A minibinder for a Prochlorococcus DUF4332 protein

The target is a DUF4332 domain-containing protein from Prochlorococcus, possibly just one domain of it. Its site is a mostly helical surface that mixes nonpolar side chains with arginines, lysines and a histidine.

Target sequence: MNNKSLLKDLPKNFYQEEKILISNNIKTWDSLLSISDEEINHLIYGSLGSVRNLKRLKCIAYFICTLDIQLNEAALLMHSGLISNKAISRLTPQELVQKTGRFERILRTGRIPIIDLKKAHFLIEKAKKTLLDLPKSY

Starting minibinder, 87 residues: SENLSEEEGENIRIANTIAIKILNVDPPEDYEKFIKEISKILGKPEEEVKKYFPDEFVKDAKSAIKDLDALLIALEVLQERVEKAKN

In silico complex, binder last:
């Protein structure tokens, strides 16, 4: 599946940013990933949104697009302090599960973690692949 | 270009830690202990930390966080307060 999935169903704390992005015809995670920091500043100027929140959404977009994951998984990675594929690539699967499972554990939900060992292994391998750069092949 | 700086990532991780401490500490009896711990984490005087994490805020945050979705929303607020406290 392409990383062009629609920007929708964002957590309510991003409501203003969602409206700003849609009104400026930025409607997919892929298109959000493509905007620059300068463009972010322009979108926010005079609005109720924040540069801070758009940068976080761009980080989420980065994970969705490069790791081919769902919004909730990408948000969990970011809020766990894992802000780049480089950071993810350096972890063991056990470390990734530990870092992303803290909240489920402390909230005592009893549910299966959003990111389990199998998913963590997949994410780490995918993150490593995104860091490989061969000039002539791509 | 990078989406978030290393400093922004650090502030997110600090907010993560603060959120866990809020959930595990029962203010008001533990509020001074909480402030002392945050003072060490942020490297700021306790009086300054209290400005950004007043007792009422800590109580409201603990009460409001019922599940993972509520926690992730609260983390945005905590991240902003960490950033302000660090200047």
């Amino acid at each position: 599946m392409n990383n062009k999935s629609l920007l929708k169903d964002l957590p309510k704390n991003f409501y203003q940013e969602e409206k700003i992005l849609i009104s400026n015809n930025i409607k997919t995670w892929d298109s959000l990933l493509s905007i620059s920091d300068e463009e972010i500043n322009h979108l926010i100027y005079g609005s109720l949104g924040s540069v801070r929140n758009l940068k976080r959404l761009k980080c989420i977009a980065y994970f969705i697009c490069t790791l081919d994951i769902q919004l909730n998984e990408a948000a969990l990675l970011m809020h766990s302090g894992l802000i780049s594929n480089k950071a993810i690539s350096r972890l063991t699967p056990q470390e990734l599960v530990q870092k992303t499972g803290r909240f489920e554990r402390i909230l005592r939900t009893g549910r299966i973690p959003i990111i389990d060992l199998k998913k963590a292994h997949f994410l780490i391998e995918k993150a490593k692949k995104t860091l490989l750069d061969l000039p002539k092949s791509y | 270009s990078e989406n978030l700086s290393e400093e922004e990532g650090e502030n997110i991780r600090i907010a993560n830690t603060i959120a866990i401490k809020i959930l595990n500490v029962d203010p008001p009896e533990d509020y001074e202990k909480f402030i002392k711990e945050i003072s060490k984490i942020l490297g700021k005087p306790e009086e300054e930390v209290k400005k950004y994490f007043p007792d009422e805020f800590v109580k409201d945050a603990k009460s409001a966080i019922k599940d993972l979705d509520a926690l992730l929303i609260a983390l945005e607020v905590l991240q902003e307060r960490v950033e302000k406290a660090k200047n």

The effects on binding described here may be plausible, but they and the structures are computed, not measured. Every mutation is in the binder, and each mutant is compared with the parent sequence, meaning the best design so far.

What do I20D and E76W do, when I20 in helix 1 rests on target R102, F103 and I106, and E76 in helix 5 pairs with target R52 and R56 and hydrogen-bonds to H79? Together they are predicted to be severely damaging, with no reliable bound arrangement. Putting a charge against nonpolar residues and giving up salt bridges are both plausible causes.

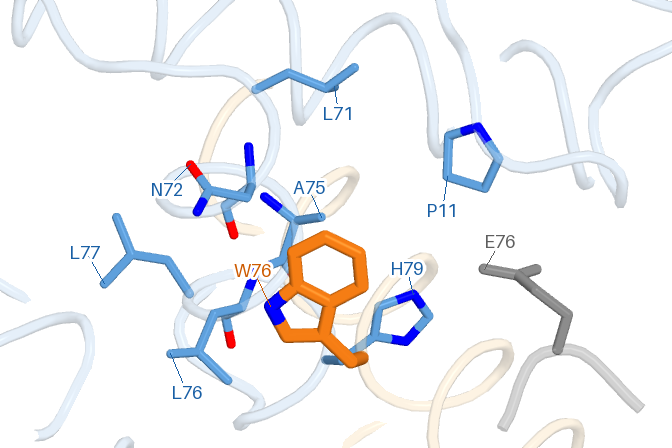
E76W overlaid on the parent's pose near target A75, L76 and H79, with the old side chain gray, the new one orange and target residues blue. In every panel, a dashed line is a polar contact in that particular model; some don't hold up in repeat predictions, and the text doesn't count them.

How about P27S, in a loop without lasting target contact, plus I65L, where helix 4 grazes target L107? This mutant is predicted to be advantageous and becomes the parent sequence. Neither position gains a contact, but others shift: binder L68 meets target T109 and R111, for example, while binder L71 leaves target L107. The contacts do not clearly explain the gain.

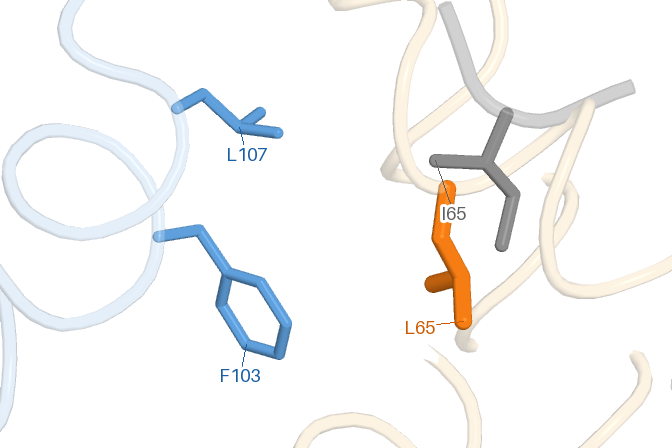
I65L beside target F103 and L107.

What follows from L72F, where the helix 5 leucine leans on target H79? The mutation is predicted to be advantageous and is carried forward. Phenylalanine keeps that contact and adds target A75 and L76, suggesting that its ring covers this nonpolar patch more fully.

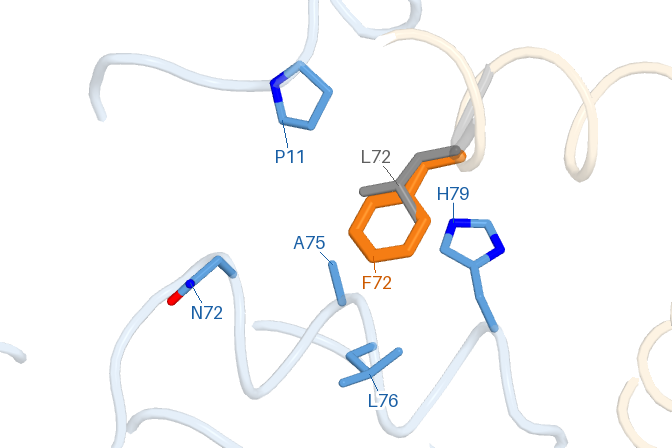
L72F with target A75, L76 and H79.

How does S5P fare, at a loop serine that only brushes target I83? It is predicted to be highly damaging. Proline makes the same faint contact, while binder N3 trades target K58 for S84 and binder E8 gains a salt bridge to target R56. Proline may distort the loop, though the contacts alone do not account for so large a loss.

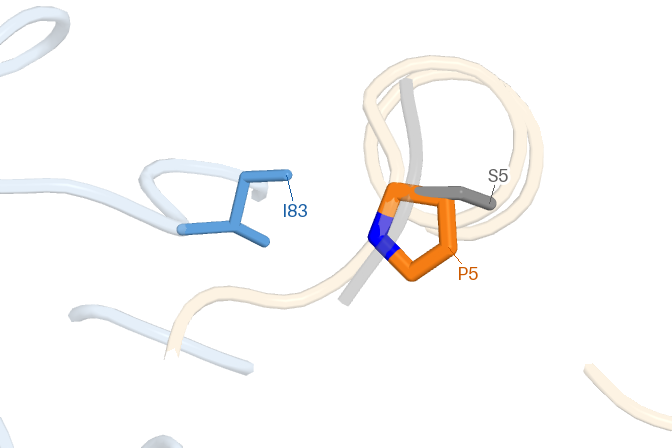
S5P next to target I83.

What if E8P, at a helix 1 glutamate now just reaching target K55, accompanies K66A, at a helix 4 lysine lying against target L107? The pair is predicted to be very damaging, and no convincing complex emerges. Proline may disrupt the helix, but its effect cannot be separated from that of trimming the lysine.

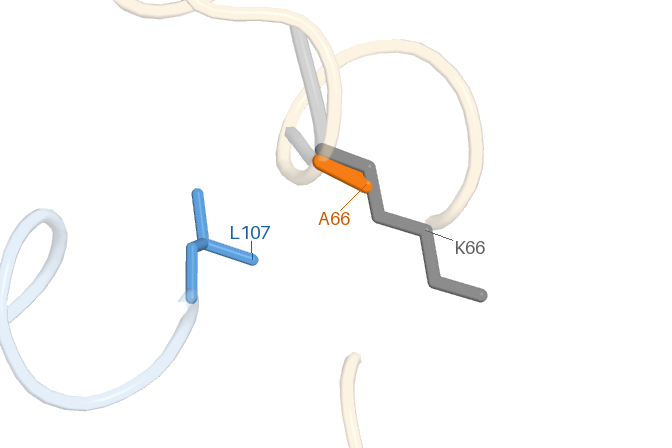
K66A overlaid on the parent's pose beside target L107.

What does R13E do in helix 1, where the arginine sits against target G81 and hydrogen-bonds to its backbone? The reversal is predicted to be tolerated, with little net change, and is not retained. Glutamate stays against G81 and exchanges the hydrogen bond for salt bridges to target K99 and R102. Gains and losses appear to cancel.

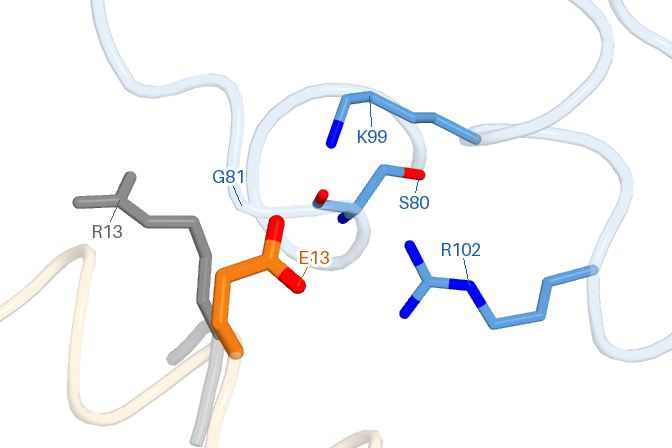
R13E with target G81, K99 and R102.

And E2K, at a loop glutamate that skims target I83 and S84? It is predicted to be damaging. Lysine holds no stable contact with the target. Added positive charge may suit this basic site poorly, although such faint contacts offer little explanation.

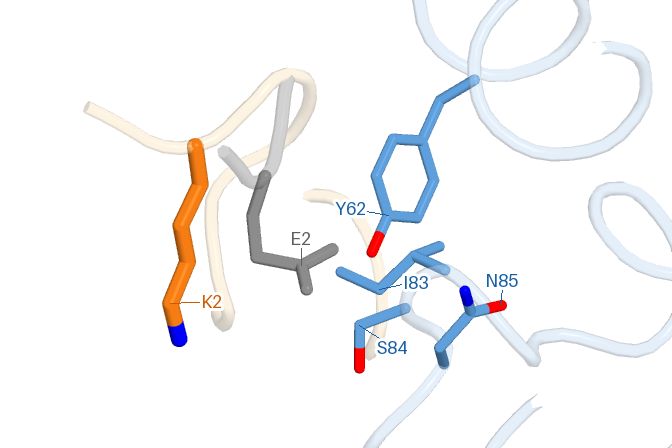
E2K near target I83 and S84.

What comes of E80D, where the helix 5 glutamate lies against target R52 in a salt bridge? The mutation is predicted to be tolerated, leaving the parent sequence in place. Aspartate hardly reaches R52, so this salt bridge seems dispensable, perhaps because other binder acids engage the same arginine.

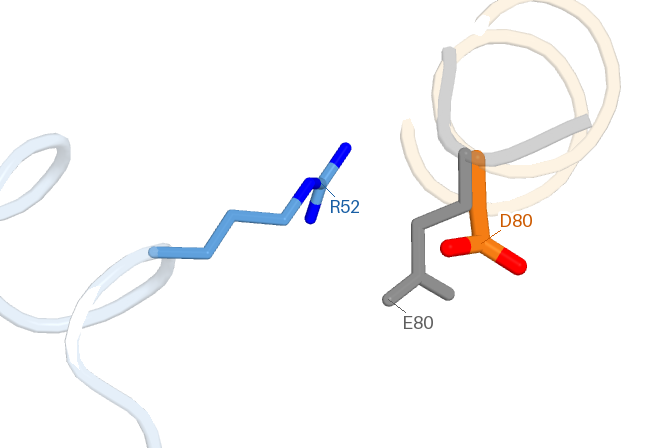
E80D beside target R52.

How does Q79R compare, given that this helix 5 glutamine hydrogen-bonds to target R56 and H79? It is predicted to be strongly damaging. Arginine still bonds to H79 but brings its positive charge close to R56, and binder I12, K66 and L75 each lose a contact. Repulsion and extra bulk probably unsettle the interface.

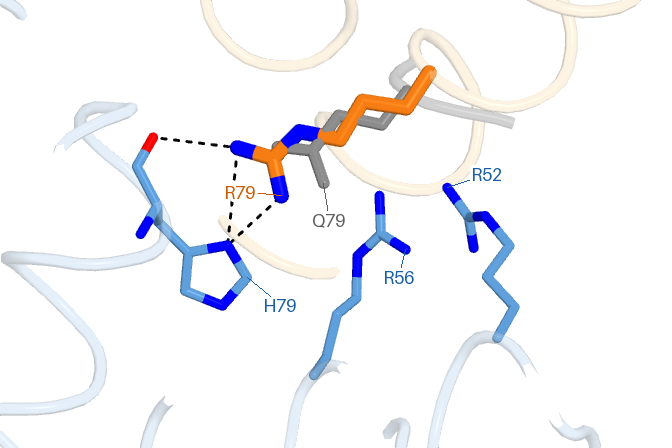
Q79R among target R52, R56 and H79.

What happens with F72Y and L75N in helix 5, where F72 covers target A75, L76 and H79, and L75 meets target H79 and F103? The mutant is predicted to be severely damaging. Tyrosine leaves target L76 and reaches P11 and N13, asparagine only grazes H79, and binder E76 loses its salt bridges. Added polarity probably suits this patch poorly, but either mutation could be responsible.

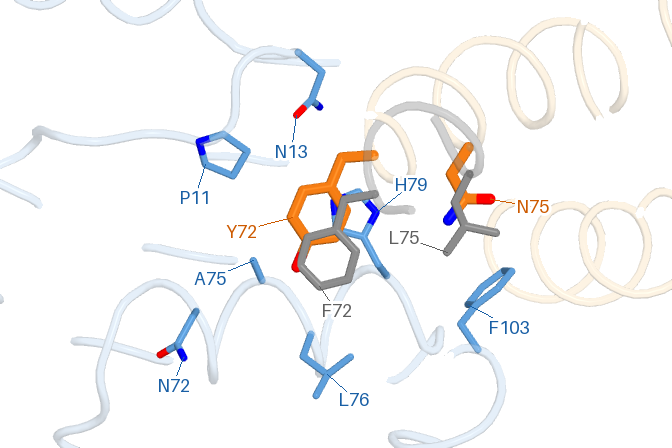
F72Y and L75N with target P11, N13, L76, H79 and F103.

What about L68P and E76D in helix 5, where L68 touches target L107, T109 and R111, and E76 bridges to target R52 and R56 and bonds to H79? This combination is predicted to be advantageous, and both mutations join the parent sequence. Proline keeps only the R111 contact, and aspartate only the salt bridges. Fewer contacts do not explain the gain. Proline may suit the beginning of the helix, or the shorter acid may fit better.

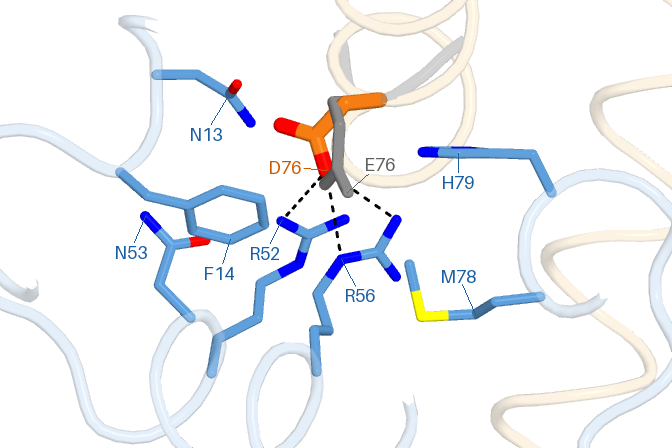
E76D with target R52, R56 and H79.

What results from S5W, at the loop serine skimming target I83, with Q79Y, at the helix 5 glutamine bonded to target R56 and H79? The pair is predicted to be highly damaging, and the binder finds no dependable placement. Either ring might crowd the interface, and tyrosine may be unable to reproduce glutamine's hydrogen bonds.

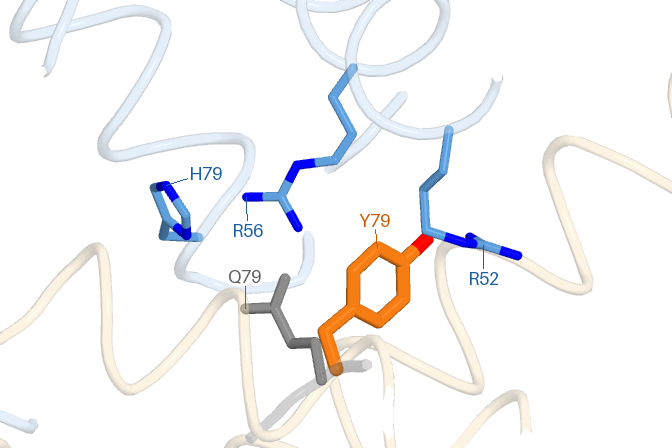
Q79Y overlaid on the parent's pose among target R52, R56 and H79.

How do I12L and P68S fare, when I12 in helix 1 nestles against target M78, H79 and G81, and P68 in helix 5 rests on target R111? They are predicted to be damaging. Leucine retains only M78, serine scarcely reaches R111, and binder Q79 bonds to target R52 in place of H79. Looser packing at either position could explain the decline.

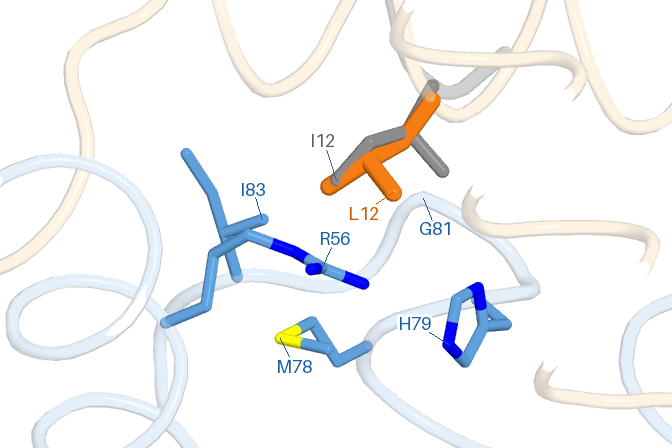
I12L with target M78, H79 and G81.

What do I73L and E83K do in helix 5, where I73 touches target K12 and E83 forms a salt bridge with target R52? This mutant is predicted to be strongly damaging. Leucine shifts to target N13, lysine makes no lasting contact, and binder E8 loses its salt bridge to target K55, though binder E80 gains one to R52. Reversing a charge beside arginine is a likely cause, but neither mutation is tested alone.

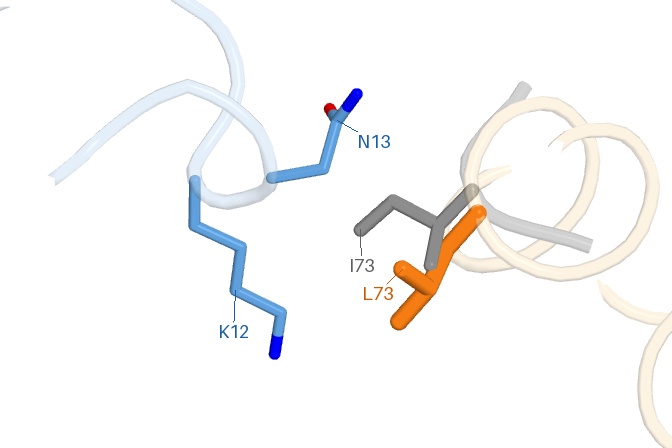
I73L beside target K12 and N13.

And L65M with F72D, where L65 in helix 4 brushes target L107 and F72 in helix 5 covers target A75, L76 and H79? Together they are predicted to be very damaging. Methionine keeps the same faint contact, while aspartate leaves the patch and touches only target P11. Losing the ring's nonpolar packing is the likelier explanation, although methionine may contribute.

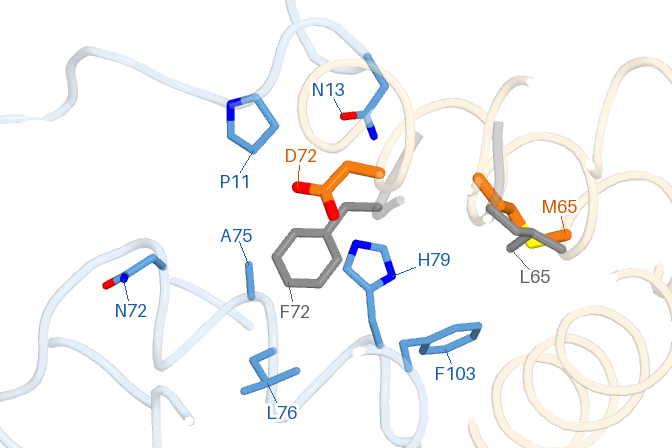
F72D and L65M, with target P11, A75, L76 and H79.

How do L4A and N16L compare, when the loop residue L4 sits among target K55, R56, C59, M78 and I83, and N16 in helix 1 hydrogen-bonds to the backbone of target H79? The mutant is predicted to be severely damaging, yielding no trustworthy complex. Alanine probably leaves the pocket underfilled, and leucine's side chain cannot make asparagine's hydrogen bond, so either could be the cause.

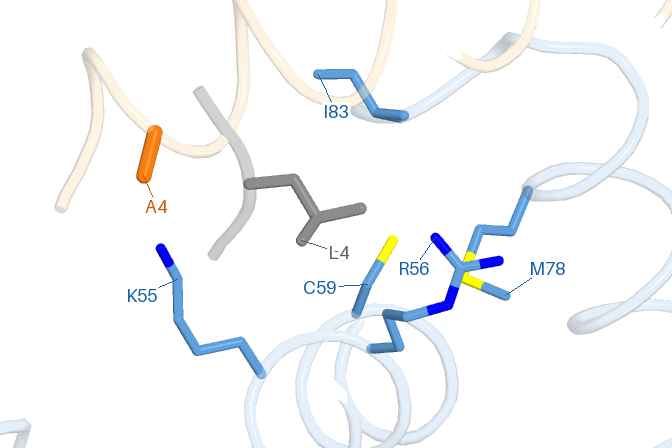
L4A overlaid on the parent's pose among target K55, R56, C59, M78 and I83.

The best design carries P27S, I65L, L68P, L72F and E76D. Together these are predicted to be highly advantageous over the start, with a confidently modelled interface.

Final sequence: SENLSEEEGENIRIANTIAIKILNVDSPEDYEKFIKEISKILGKPEEEVKKYFPDEFVKDAKSALKDPDALFIALDVLQERVEKAKN

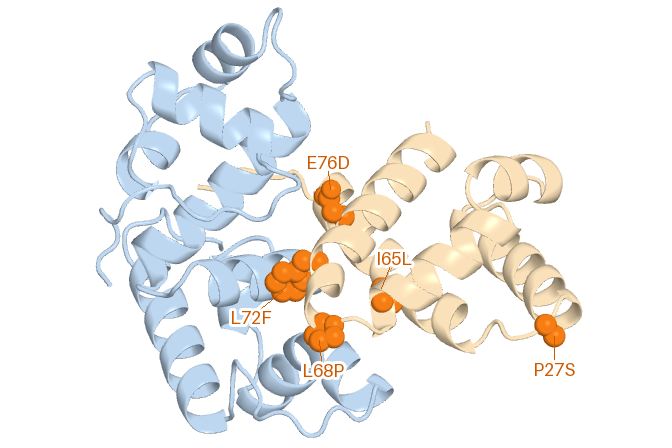
The final complex, with the target pale blue, the binder pale orange and side chains that differ from the start as orange spheres.

The predictions favor a binder that packs nonpolar side chains around target H79 and F103 and offers acids to target R52 and R56. The clearest single preference is phenylalanine at binder position 72. Binder L4, I12, I20 and L75 supply further packing, N16 bonds to the target backbone, and D76 and E83 make salt bridges, though the evidence for each comes from paired mutations. At binder position 79, a neutral, hydrogen-bonding glutamine is favored, while positions 13 and 80 allow some latitude.

The predictions disfavor positive charge at binder positions 2 and 79, and probably 83, as well as proline at 5 and perhaps 8. Less certainly, they argue against shrinking L4 or placing polar side chains at 20, 72 and 75.